Scientist: The target is a bacterial acyl carrier protein: MEIANQVRAFITENFYLDDSFELKDKSSLLDTGVVDSTGMLELIAHIEGAFDIEIDDDEMIPENLDSIASAADFVKKKLAEKS

The starting nanobody, numbered sequentially along its chain, is: QVQLQESGGGLVQAGGSLRLSCTTSGLEFSDYLLSWFRQAPGEEREFVGAIRGRSGTTDYADSVKGRFTISRDNAKNTFYLQMNSLKTEDTAVYYCAAGRGVLGFRVSAYDYWGQGTQVTVSS

Computed backbone of the complex, before any changes:
Amino acid sequence: MEIANQVRAFITENFYLDDSFELKDKSSLLDTGVVDSTGMLELIAHIEGAFDIEIDDDEMIPENLDSIASAADFVKKKLAEKS
Amino acid sequence: QVQLQESGGGLVQAGGSLRLSCTTSGLEFSDYLLSWFRQAPGEEREFVGAIRGRSGTTDYADSVKGRFTISRDNAKNTFYLQMNSLKTEDTAVYYCAAGRGVLGFRVSAYDYWGQGTQVTVSS
């Protein structure tokens, strides 16, 4: 919940959302066009800095990063691996 | 087995148009990011643009925005690069690619590549 809220806050602060668009936790960031490739790079950098994790190239896939829910789950996994 | 093959390259006059095709086999388009890259002699491969197979959402390099359009025809397992208002600096070998990475401008996002097709823009 807290991780997902932080990811949502970053997205809504840094990317344009149409007033009529509802960004759900499971909405595809790439397929909806909310985040383009440059925006995805910014999101990855934010996540690495905010949660003190390292995201490898082979982890930069939609299952880990293409929604608020996926990103939050991925961050939880990475944090658990650090402990 | 996944295969990608470019076609449609050639010699064209500056200001002209050319359409490239990438014919694929062994892919389900909805699972992939589909893209075009180009490489001039002595240069690194440069991102041109991409289309997400499921949604059709596109992204383009700034140098080609407004001139190039990517499209797909799922029934033919083919995606395209329409190049308009061509400039001599567009001269390069053009490659199509498919992959699962989220950073479409990176070559590391792509698992499968075509062999390339030459585009030469004369002044």

Colleague: All structures and outcomes here are computed, and none is measured by experiment.

Scientist: What's the likely effect of R54→S with T57→R, both in CDR2?

Colleague: Likely a gain in binding, so this becomes the incumbent. Binder R54 packs and forms a salt bridge with target D31, whereas serine makes a hydrogen bond there. Binder T57 only grazes the target, but arginine hydrogen-bonds to the backbone of target D31 and T32 and packs against T32 and G33. Elsewhere, binder R52 loses its salt bridge to target D31, and binder D59 no longer sits near the like charge of target D36. This trial alone can't divide the credit.

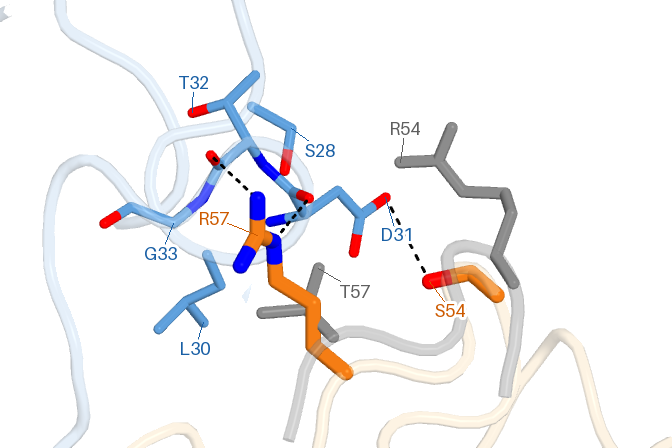
T57→R and R54→S near target L30, D31, T32 and G33, with old side chains gray, new ones orange and target residues blue. These views use one predicted model apiece and draw its polar contacts as dashes; the text goes by what most predictions agree on, which may be fewer bonds.

Scientist: How does binding shift, if at all, with R100→N and V102→I in CDR3?

Colleague: The prediction shifts sharply downward. Asparagine gives up binder R100's salt bridge to target E63 and hardly makes contact. Binder V102 sits against target L30, M40, M60, I61 and P62, with a backbone hydrogen bond to M60. Isoleucine keeps most of that but trades P62 for L65 and D66. Either the lost charge pair or the added bulk could be responsible.

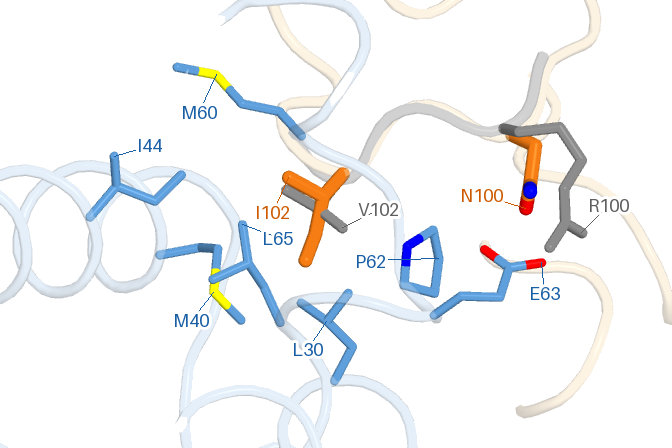
V102→I and R100→N near target L30, M40, M60, P62 and E63.

Scientist: Would R57→T alone be a step backward?

Colleague: Yes, predicted binding worsens. Threonine hydrogen-bonds to the backbone of target D31, but loses arginine's bond to T32 and its packing on T32 and G33. This isolates the benefit of binder R57, which probably comes from its reach along the helix end and adjoining loop.

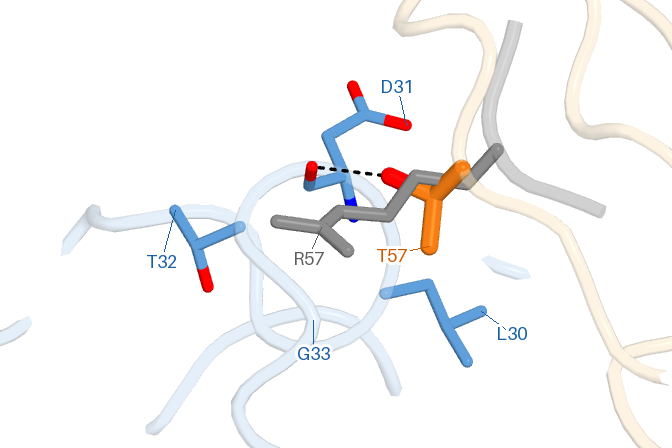
R57→T beside target L30, D31, T32 and G33.

Scientist: Imagine a version differing from the incumbent only by S54→D. How would its affinity compare?

Colleague: Its predicted affinity is much lower. Serine's hydrogen bond to target D31 gives way to two neighboring negative charges. Binder R52 regains its salt bridge to that aspartate, but apparently can't offset the repulsion.

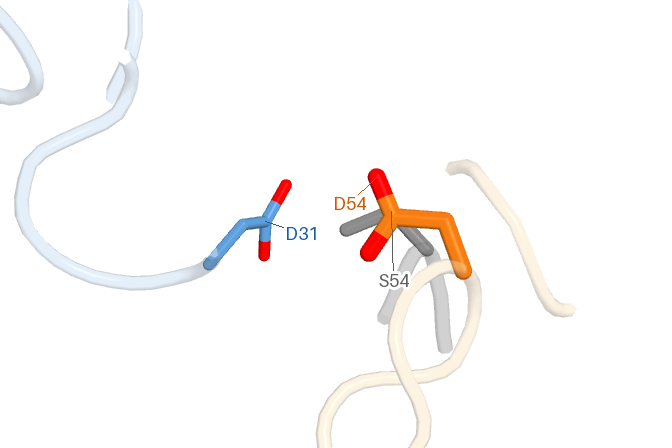
S54→D beside target D31.

Scientist: Is S54→R with F105→Y an upgrade or a downgrade?

Colleague: A predicted downgrade. Arginine packs against target D31 without serine's hydrogen bond, although binder R52 gains a salt bridge and binder S55 a hydrogen bond to that residue. In CDR3, phenylalanine lies against target S37 and L41, while the more polar tyrosine keeps only S37. Neither mutation can be singled out.

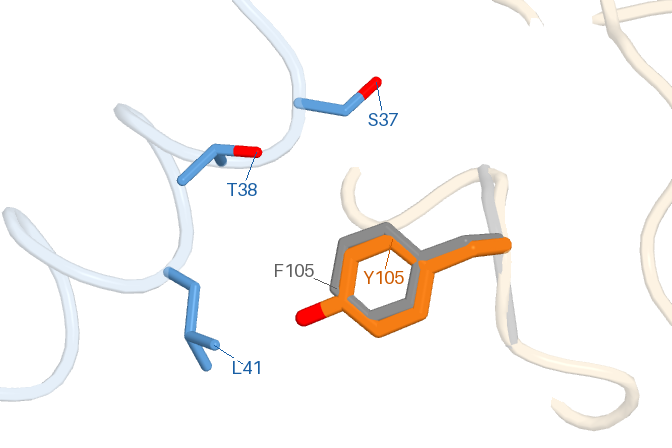
F105→Y near target S37, T38 and L41.

Scientist: What should we expect from V102→A with L103→P?

Colleague: Likely a large loss in binding, and no reliable pose emerges to show new contacts. In the incumbent, binder L103 packs against target M40, L41, I44 and M60, next to V102. Alanine offers less hydrophobic surface, while proline shortens the side chain and constrains the backbone, so the pair plausibly undermines this nonpolar core.

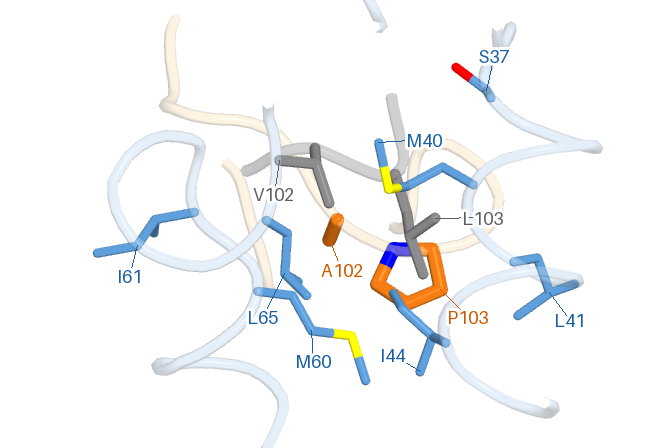
V102→A and L103→P, laid onto the earlier design's pose, near target M40, L41, I44 and M60.

Scientist: Does binding shift with D59→P, at the edge of CDR2?

Colleague: It shifts far downward in the prediction, and the binder can't be placed with confidence. Binder D59 only brushes target S37, so its contacts don't explain this. Proline lacks a backbone amide hydrogen and might disturb the nanobody's own structure.

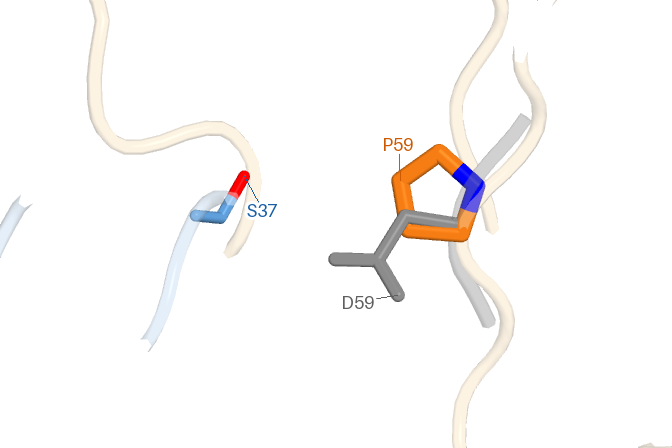
D59→P near target S37.

Scientist: Would R52→K with V102→W set the binder back?

Colleague: Yes, predicted binding worsens greatly, and the pose is uncertain. Binder R52 in CDR2 packs against target L30, and lysine keeps its charge but changes its shape. Tryptophan may be too large for the hydrophobic site valine occupies, though the lysine could contribute too.

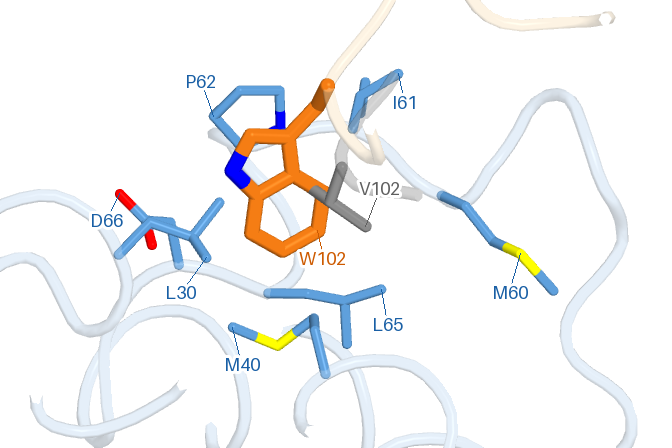
V102→W near target L30, M40, M60, I61 and P62.

Scientist: Suppose the only changes are R100→F and R106→K. How does affinity compare?

Colleague: It is expected to be far lower. Phenylalanine can't replace the salt bridge to target E63 and merely skims M60, I61 and P62. Lysine, also in CDR3, keeps the salt bridge to target D57. That points toward binder position 100, without isolating it.

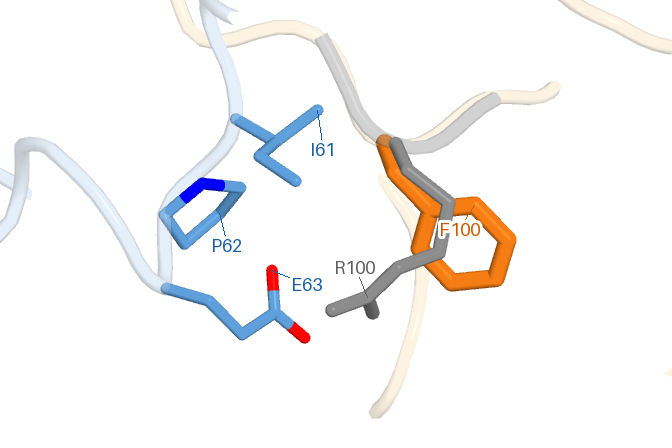
R100→F near target I61, P62 and E63.

Scientist: For binding, is L103→Q with F105→L an upgrade or a downgrade?

Colleague: A large predicted downgrade. Of leucine's four hydrophobic partners, glutamine keeps only target L41, and binder L105 keeps L41 but loses S37. Binder D59 also comes near the like charge of target D36. Binder V102 gains packing on target L65 and binder S108 a hydrogen bond to target D57, but these seem poor compensation for putting a polar amide at an oily patch.

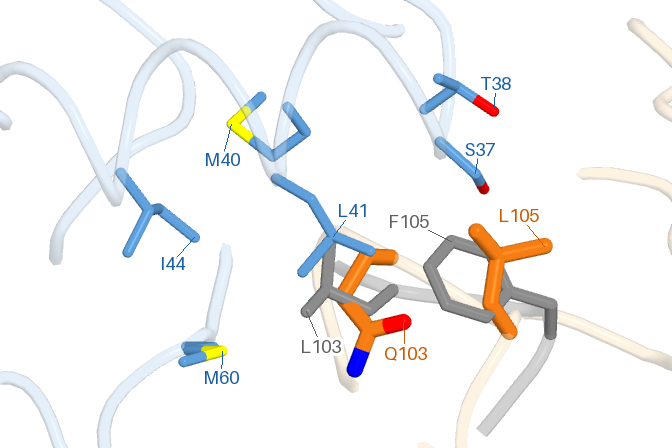
L103→Q and F105→L near target S37, M40, L41, I44 and M60.

Scientist: What's the likely effect of R100→S with R106→H?

Colleague: Likely a heavy loss in binding, with no trustworthy pose. The binder's arginines form salt bridges to target E63 and D57. Serine is short and neutral, and histidine is usually uncharged, so both charge pairs are presumably lost.

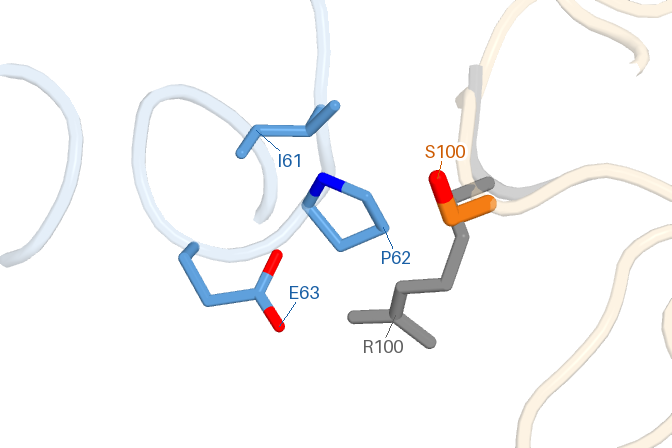
R100→S, laid onto the earlier design's pose, near target I61, P62 and E63.

Scientist: Which way, if any, does binding move with L103→M and G104→N?

Colleague: Steeply downward in the prediction, leaving the pose in doubt. Methionine stays hydrophobic but is more flexible than the leucine against target M40, L41, I44 and M60. Binder G104 scarcely meets target S37, so its contacts say little. Asparagine might alter the loop's shape.

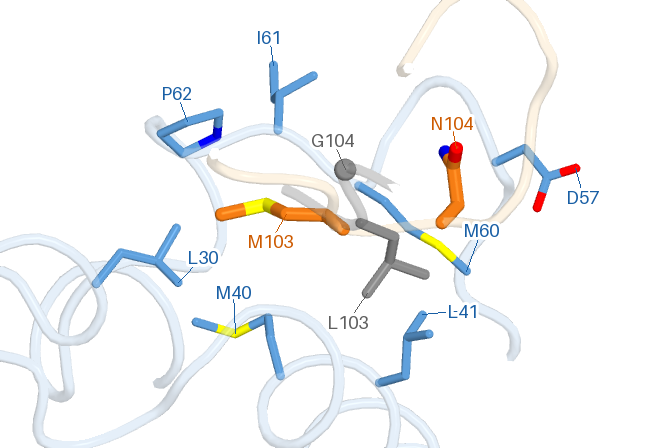
L103→M and G104→N near target M40, L41, D57 and M60.

Scientist: Would R57→K with L103→Q be a step backward?

Colleague: Yes, a long one for predicted binding, and no dependable pose results. Lysine lacks the broad guanidinium group with which binder R57 can bond to the backbone of target D31 and T32. Glutamine again replaces a central hydrophobic residue. Both variants carrying it fare badly, but each has a second mutation.

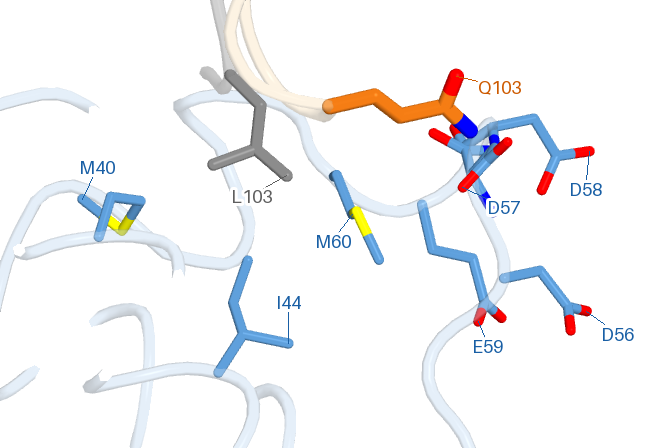
L103→Q, laid onto the earlier design's pose, near target M40, I44 and M60.

Scientist: Imagine changing only G104→P. How would affinity compare with the incumbent's?

Colleague: Predicted affinity is higher, making this the new incumbent. Proline packs against target S37, which glycine hardly reaches. Binder D59 gains a hydrogen bond to target S37, and binder S108 one to target D57, although binder R57 stops packing on target T32 and binder L103 on target M60. The ring may both fill a gap and hold CDR3 in a suitable shape.

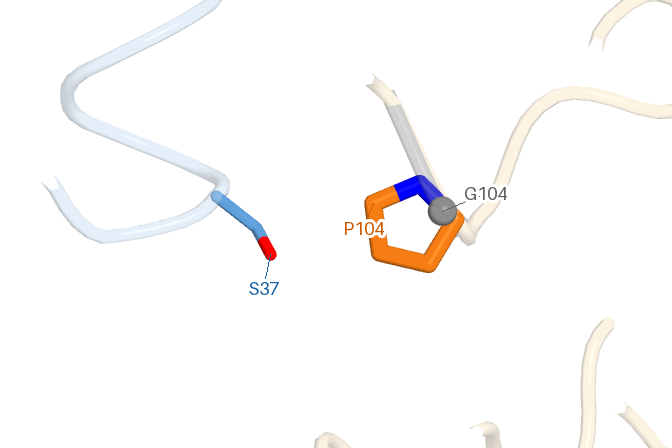
G104→P beside target S37.

Scientist: Is R100→N with G101→H an upgrade or a downgrade?

Colleague: A predicted upgrade, and both mutations join the incumbent. Asparagine replaces the salt bridge to target E63 with a hydrogen bond. Glycine makes only faint contact with target M60, whereas histidine packs against it and hydrogen-bonds to its backbone and to both the backbone and side chain of target D57. Binder V102 adds target L65, while binder S108 loses packing on target D57. R100→N fared badly alongside V102→I, so its value may depend on its neighbors. Histidine's new bonds are a plausible, unisolated source of the gain.

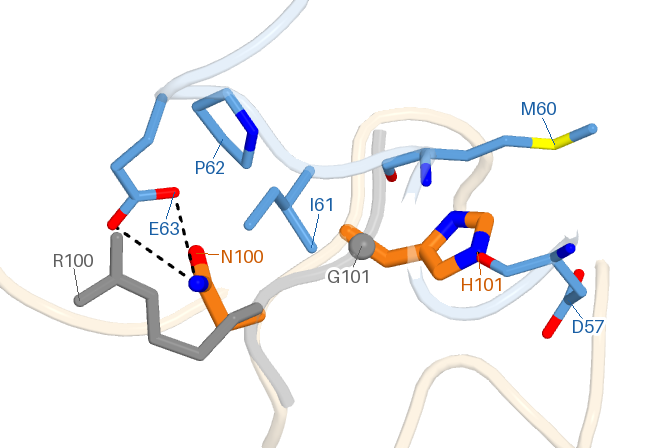
G101→H and R100→N near target D57, M60 and E63.

Scientist: What's the likely effect of S55→K with S108→Q?

Colleague: Likely a loss in binding. In CDR2, lysine keeps serine's packing on target D31 and adds a backbone hydrogen bond, as does binder S54. In CDR3, glutamine loses serine's hydrogen bond to target D57, though binder H101 gains packing there. The lost bond may matter, but the contacts don't settle it.

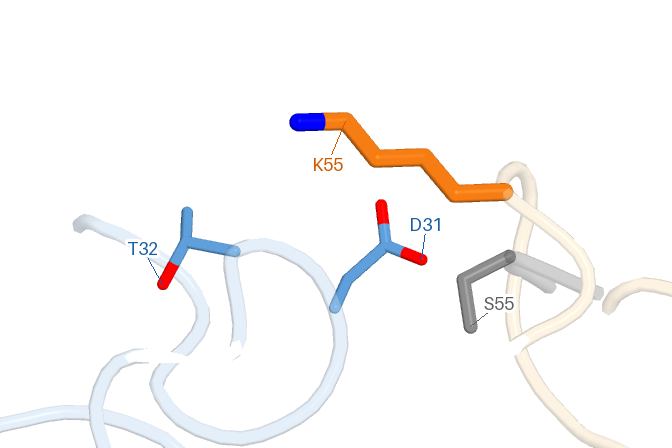
S55→K near target D31 and T32.

Scientist: Which design is best overall?

Colleague: The one carrying R54→S, T57→R, R100→N, G101→H and G104→P. Its modelled interface is confident, and it is predicted to bind far better than the start.

Its sequence is: QVQLQESGGGLVQAGGSLRLSCTTSGLEFSDYLLSWFRQAPGEEREFVGAIRGSSGRTDYADSVKGRFTISRDNAKNTFYLQMNSLKTEDTAVYYCAAGNHVLPFRVSAYDYWGQGTQVTVSS

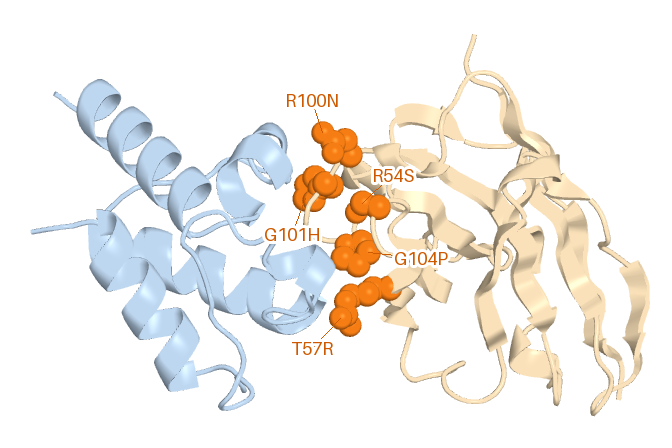
The whole final complex, with the target pale blue, the binder pale orange and side chains that differ from the start as orange spheres.

Scientist: What does this target want from a binder?

Colleague: The predictions favor a compact hydrophobic core in CDR3: binder V102 against target L30, M40 and the stretch from M60 to L65, and binder L103 against target M40, L41 and I44. Binder P104 and F105 rest on target S37.

Around that core, they favor polar partners for the target's acids and backbone. Binder H101, R106 and S108 meet target D57, and binder N100, accompanied by H101, meets target E63. In CDR2, small, neutral S54 bonds to target D31, long R57 reaches the backbone of target D31 and T32, and D59 bonds to target S37.

They disfavor an acid at binder position 54, threonine at 57 and proline at 59. Resizing V102, replacing L103 or removing both CDR3 arginines also looks risky, though that evidence comes entirely from paired mutations.